Engineer: The target is holo-[acyl-carrier-protein] synthase: MIVGLGTDIVEIERIEQKVPQAGDHEALAKCRLAKRVLTESEMAIFVASSKPGRYLAKRFAAKEAAAKALGTGIGRGVSFQHIEISNDANGAPQVNFSGGAAERLALLSGVRGHLSIADEKHYATATVILES

The starting nanobody, numbered sequentially along its chain, is: QVQLQESGGGLVQAGGSLRLSCAASGSTSRIKLMGWYRQAPGKEREFVAGILRVGFTAYADSVKGRFTISRDNDTVYLQMNSLKPEDTAVYYCAAIVEDEALSGEHIVYWGQGTQVTVSS

Predicted complex (target, then binder):
């Protein structure tokens, strides 16, 4: 049963202008927007990325979509740190919830999320479906 | 394709040390990041430490100052000192390769995991 649905779209250039150049590992590790949005696991990947601005934009869109699916948006006890996006051996993105996001998911009787991310030259979009 | 072989897990008393190792084989030249994740029973898998080929390292706050990640070619080591019962978990080696066809996306290869148990 679907217990939540959320979508978000982000302009990639707005994110990229706040992100240091690829390869500048120390500057990337200190990026304030990345530290706010990304978990420690995601931050490690961001620092290693050949396109860190696009990576961050996709995670930002995905987490906004996930928070909308939870019915709260970011806020009301749900933070970016409670939502983690990982990839399997085929590159498929997966969403995992912790803290306040996991609590909110449980209130919806949800057990898992499904995530799809798409991007073009200027935009990234994400859709999250929560199921019981 | 990348294959990962972990070793070094086991049972240790609180305050003790263990050293994990992970050997990567296969298409290893494309690996951007190698690292360690852990999963305790009933919890989500969490990041522990990562290392880039150029030697840049990152650590989870919960292990900083106690764990040290290092790399020798395609083998990665995790020295775990001052172990606590809350460090008990299955530890997974991970290798991250960027997917050139999907700009900014990546593929994660996982090892089979090695159990670390810290008794009080």
């Amino acid at each position: 049963m679907i217990v939540g649905l959320g979508t978000d779209i982000v302009e990639i250039e707005r994110i990229e202008q706040k992100v240091p150049q690829a390869g500048d590992h120390e500057a990337l590790a200190k990026c304030r927007l990345a530290k706010r949005v990304l978990t420690e696991s995601e931050m490690a990947i961001f620092v290693a990325s050949s396109k860190p601005g696009r990576y961050l934009a996709k995670r930002f869109a995905a987490k906004e979509a996930a928070a909308k699916a939870l019915g709260t948006g970011i806020g009301r006890g749900v933070s970016f740190q409670h939502i983690e996006i990982s990839n399997d051996a085929n590159g498929a993105p997966q969403v995992n919830f912790s803290g306040g996001a996991a609590e909110r998911l449980a209130l919806l009787s949800g057990v898992r999320g499904h995530l799809s991310i798409a991007d073009e030259k200027h935009y990234a979009t994400a859709t999250v479906i929560l199921e019981s | 394709q990348v294959q990962l072989q972990e070793s070094g897990g086991g049972l240790v008393q609180a305050g003790g040390s263990l050293r994990l190792s992970c050997a990567a084989s296969g298409s290893t030249s494309r690996i951007k990041l190698m690292g360690w994740y852990r999963q305790a029973p009933g919890k989500e898998r969490e990041f522990v430490a990562g290392i880039l080929r150029v030697g840049f390292t990152a650590y989870a706050d919960s292990v900083k100052g106690r764990f040290t990640i290092s790399r020798d070619n395609d083998t990665v080591y995790l020295q775990m000192n001052s172990l606590k019962p809350e460090d008990t978990a299955v530890y997974y080696c991970a290798a991250i390769v960027e997917d050139e066809a999907l700009s900014g996306e990546h593929i994660v290869y996982w090892g089979q995991g090695t159990q670390v148990t810290v008794s009080s």

Analyst: All structures and effects of sequence changes here are computed predictions, not measurements.

Engineer: Where does the binder's L33→V/I107→W variant land relative to the starting parent?

Analyst: On par, as predicted, so the parent stays. In CDR1, L33 rests against target A44 and I45, while the shorter valine keeps only A44. In CDR3, I107 grazes target A89 and G91, whereas tryptophan settles against N90 and G91. Binder E105 also loses its hydrogen bond to target N87. Gains and losses may cancel.

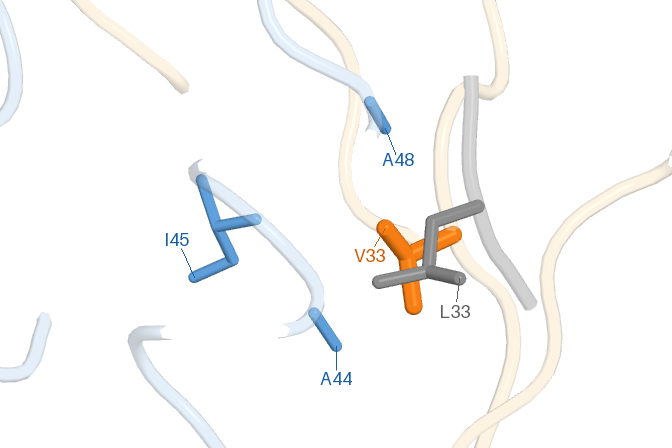
L33→V beside target A44, I45 and A48, with the old side chain gray, the new one orange and target residues blue. These views use one predicted model apiece and draw its polar contacts as dashes; the text goes by what most predictions agree on, which may be fewer bonds.

Engineer: Is E98→L, in CDR3, likely to strengthen binding?

Analyst: No, it probably weakens it. Glutamate hydrogen-bonds to target S49 and S50, including the S50 backbone. Leucine lies against A48 and S49, but its hydrocarbon side chain cannot replace those bonds. Binder E105 again loses its bond to target N87.

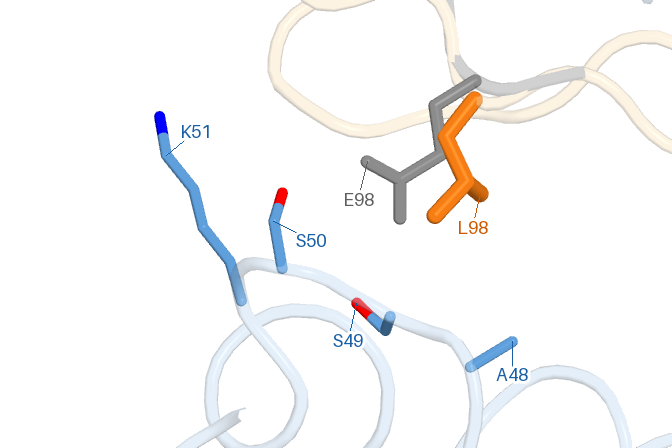
E98→L beside target A48, S49 and S50.

Engineer: Would L33→F/E98→Y be a gain or a loss for binding?

Analyst: A large predicted loss. The parent's leucine meets target A44 and I45, and its glutamate holds the serines, but this variant cannot be placed reliably. The rings may be too bulky, though neither swap can be blamed alone.

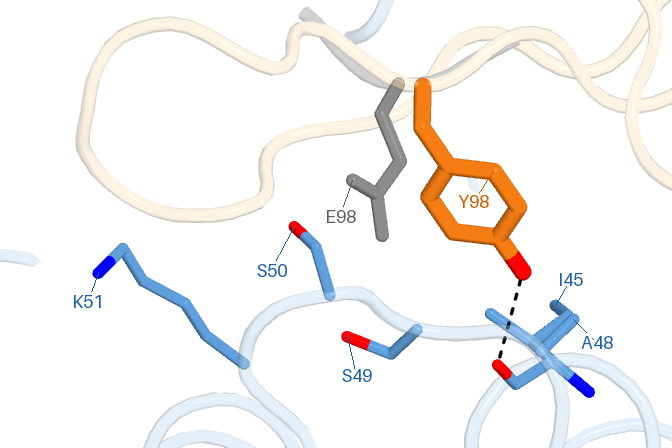
E98→Y beside target I45, A48, S49 and S50.

Engineer: Where does E98→H land relative to the parent?

Analyst: Below it in the predictions. Histidine contacts target A48 and S49 and hydrogen-bonds to the A48 backbone, but gives up the serine bonds. Polarity alone seems insufficient.

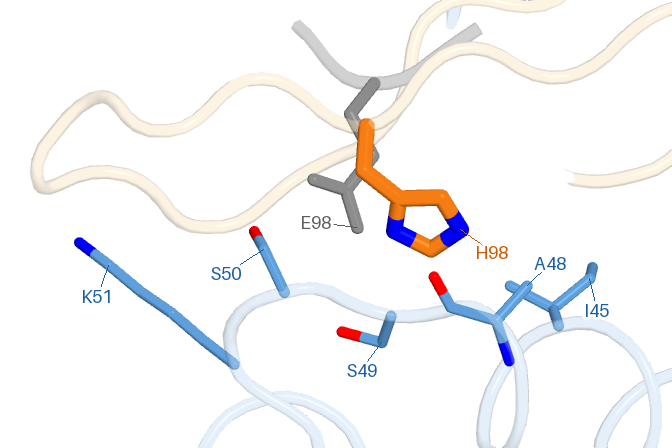
E98→H beside target A48, S49 and S50.

Engineer: Is V97→I/V108→T, both in CDR3, likely to strengthen binding?

Analyst: Yes, likely, and this becomes the parent. Position 97 has no lasting target contact either way. V108 brushes target N87, and threonine brushes D88 and A89 too. Its hydroxyl may suit that polar stretch, but such faint contacts don't establish which swap helps.

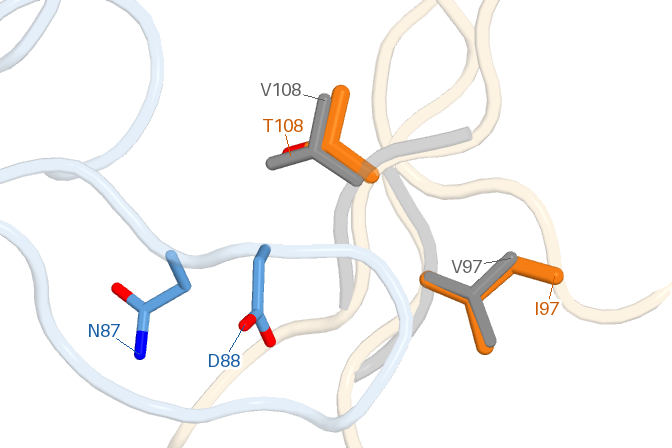
V108→T and V97→I, with target N87 and D88.

Engineer: Would I96→H, also in CDR3, be a gain or a loss?

Analyst: A predicted gain, and it carries forward. Both side chains lean on target I45, so the direct contact doesn't explain it. Binder E105 now also nestles against target K58, suggesting an indirect effect on the binder's loop.

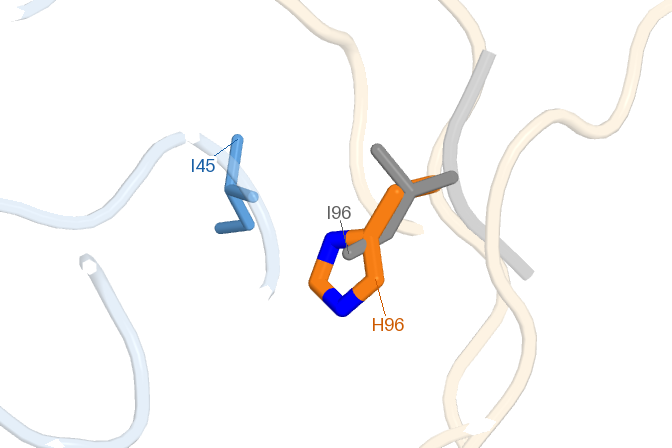
I96→H beside target I45.

Engineer: Where does E98→T land against this parent?

Analyst: It is computed to fall below it. Threonine only skims target A48, S49 and S50, probably being too short to make glutamate's hydrogen bonds. A new contact between binder L33 and target A48 doesn't compensate.

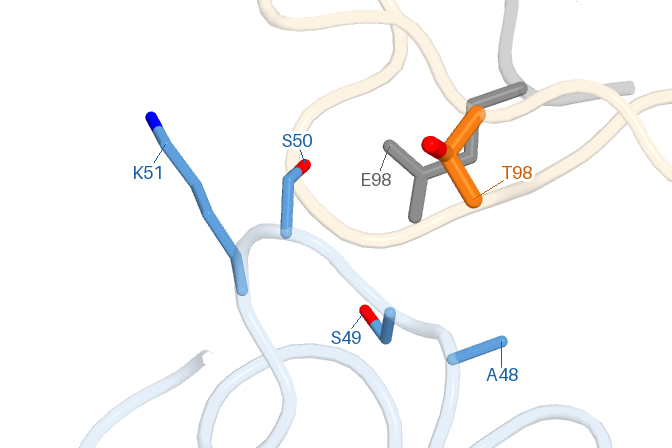
E98→T beside target A48, S49 and S50.

Engineer: Is the CDR3 pair H106→Y/I107→Y likely to strengthen binding?

Analyst: No, probably neutral, so neither is kept. H106 contacts target I45 and hydrogen-bonds to N87. Tyrosine keeps I45 but trades N87 for S49 and Y55, bonding to the S49 backbone. Binder position 107 extends from target A89 to N90 and G91, while binder E105 loses its snug fit against target K58. Touching more residues need not help.

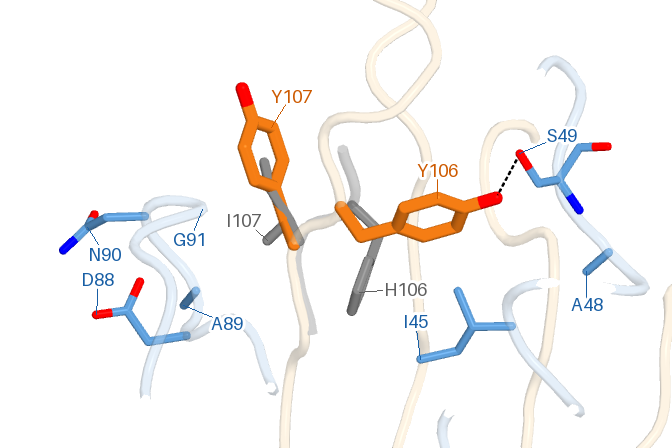
H106→Y and I107→Y beside target I45, S49, A89, N90 and G91.

Engineer: Would E98→N be a gain or a loss?

Analyst: A large predicted loss. Asparagine still hydrogen-bonds to target S50, but loses the bonds to S49 and the S50 backbone, along with the close fit against both serines. Its shorter reach is a plausible cause, though the contacts don't explain why it fares worse than threonine.

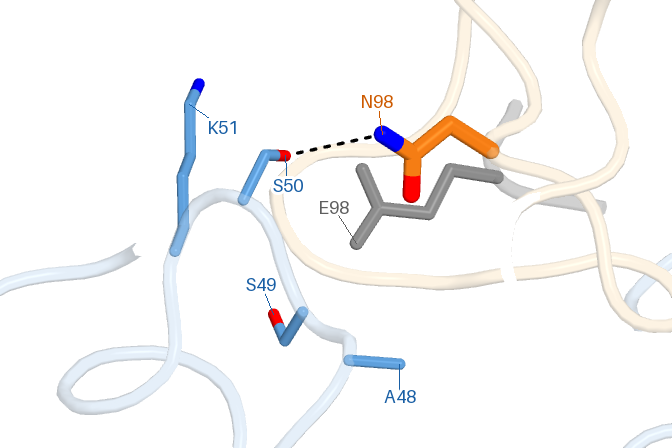
E98→N beside target A48, S49 and S50.

Engineer: Where does T108→Y land?

Analyst: Below the parent in predicted binding. In this parent, T108 hydrogen-bonds to the backbone of target N87, and its own backbone pairs with that of target D88. Tyrosine exchanges those bonds for contact with I45, S86 and N87. Binder E98 also loses its bond to target S49, and binder H106 sits less closely on target N87. The ring may displace the loop.

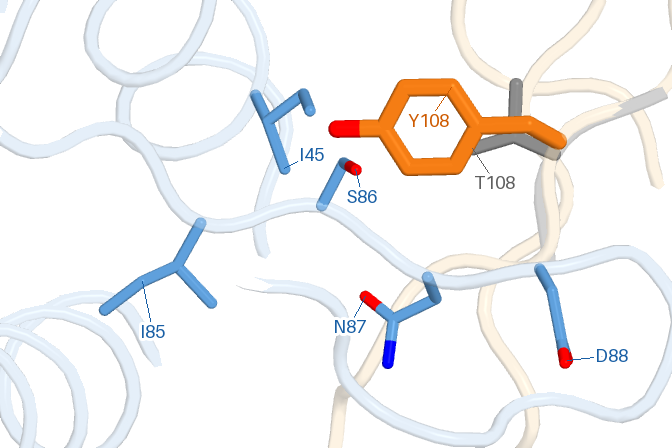
T108→Y beside target I45, S86, N87 and D88.

Engineer: Is L33→R likely to strengthen binding?

Analyst: No, it probably weakens it greatly. No dependable bound arrangement emerges, so there are no new contacts to read. Leucine covers the nonpolar target residues A44 and I45, where a long, charged side chain presumably fits poorly.

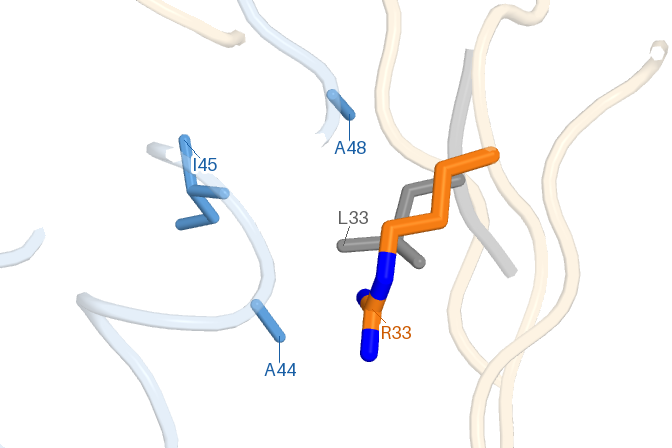
L33→R beside target A44, I45 and A48.

Engineer: Would L33→Y/T108→G be a gain or a loss?

Analyst: A large loss is expected. Tyrosine keeps target A44 but loses I45, and glycine gives up threonine's bonds to target N87 and D88. Binder E98 and E105 lose their bonds to target S49 and N87, respectively, and new contacts from binder L102 and H106 don't rescue the design. This step cannot separate the two swaps.

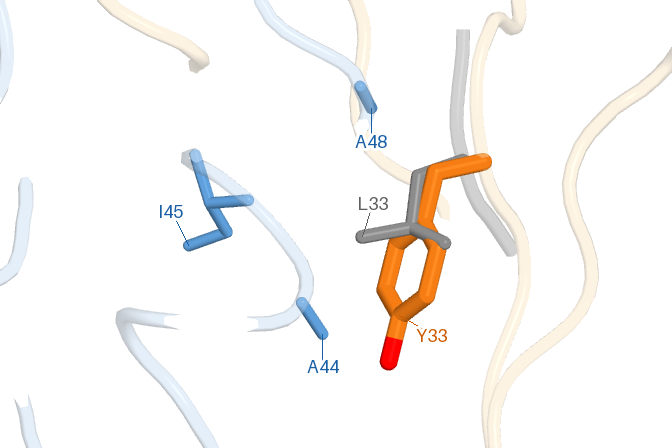
L33→Y beside target A44, I45 and A48.

Engineer: Where does H106→F land relative to the parent?

Analyst: Above it in the predictions, making it the new parent. Phenylalanine abandons histidine's bonds to target N87 and lies across I45, A48 and S49. A nonpolar ring seems to suit that largely nonpolar patch. The gain comes even though binder E98 loses its bond to target S49, and binder H96 and E105 loosen against target I45 and K58.

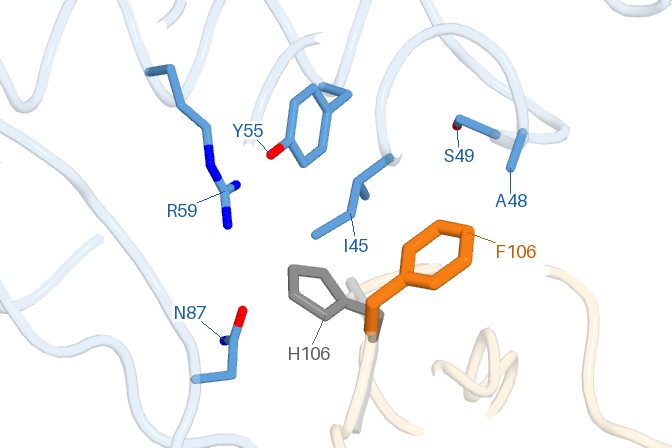
H106→F beside target I45, A48, S49 and N87.

Engineer: Is E98→Q likely to strengthen binding?

Analyst: No, probably neutral, so glutamate stays. Glutamine keeps the hydrogen bonds to target S50 and its backbone and restores the one to S49, though it fits less snugly. It matches glutamate's length, suggesting that reach and hydrogen bonding matter more than charge.

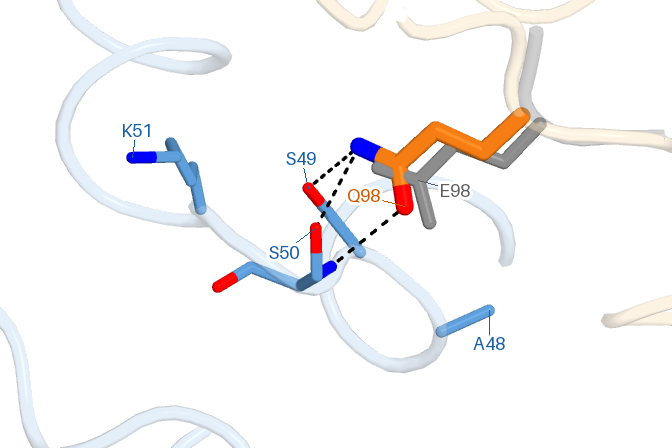
E98→Q beside target A48, S49 and S50.

Engineer: Would the reversal I97→V be a gain or a loss?

Analyst: Neither, by prediction, so isoleucine stays. Neither residue holds a target contact, although binder H96 regains target I45. This suggests V108→T supplies the benefit of the earlier paired step.

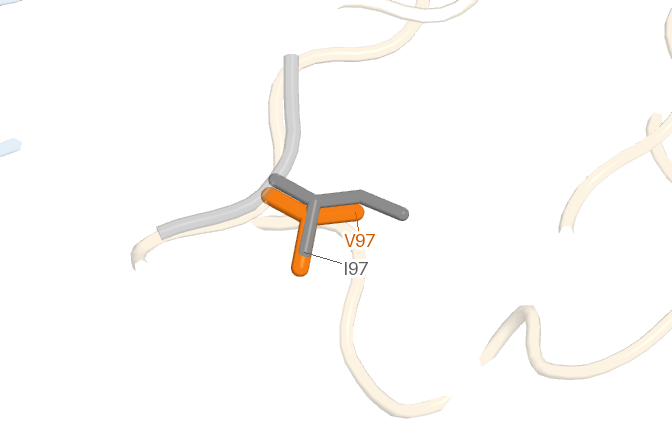
I97→V, with no target residue near enough to draw.

Engineer: Which design is best overall?

Analyst: The one carrying I96→H/V97→I/H106→F/V108→T, predicted to bind far better than the start, with a confidently modelled interface: QVQLQESGGGLVQAGGSLRLSCAASGSTSRIKLMGWYRQAPGKEREFVAGILRVGFTAYADSVKGRFTISRDNDTVYLQMNSLKPEDTAVYYCAAHIEDEALSGEFITYWGQGTQVTVSS

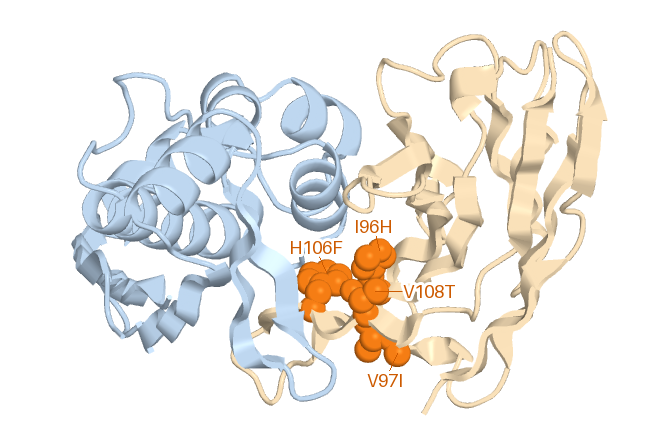
The final complex, with the target pale blue, the binder pale orange and the changed side chains as orange spheres.

Engineer: What does this target want from a binder?

Analyst: The predictions favor nonpolar cover for the target's helical A44, I45 and A48, supplied by binder L33 and F106. They favor a long hydrogen-bonding side chain, glutamate or glutamine, at binder 98, facing target S49 and S50. Binder T108 and H96 are also preferred, though neither has a firm contact in the final model.

Several unvaried positions share the interface. Binder F47, L52 and F56 cover target helices, binder Y37 hydrogen-bonds to target S41, and acidic binder E105 forms salt bridges with target K58 and R59.

In the binder, the predictions disfavor short, nonpolar or ring-bearing residues at 98, tyrosine at 108 and arginine at 33. Aromatics at 33 look risky too, although they appear only in paired swaps.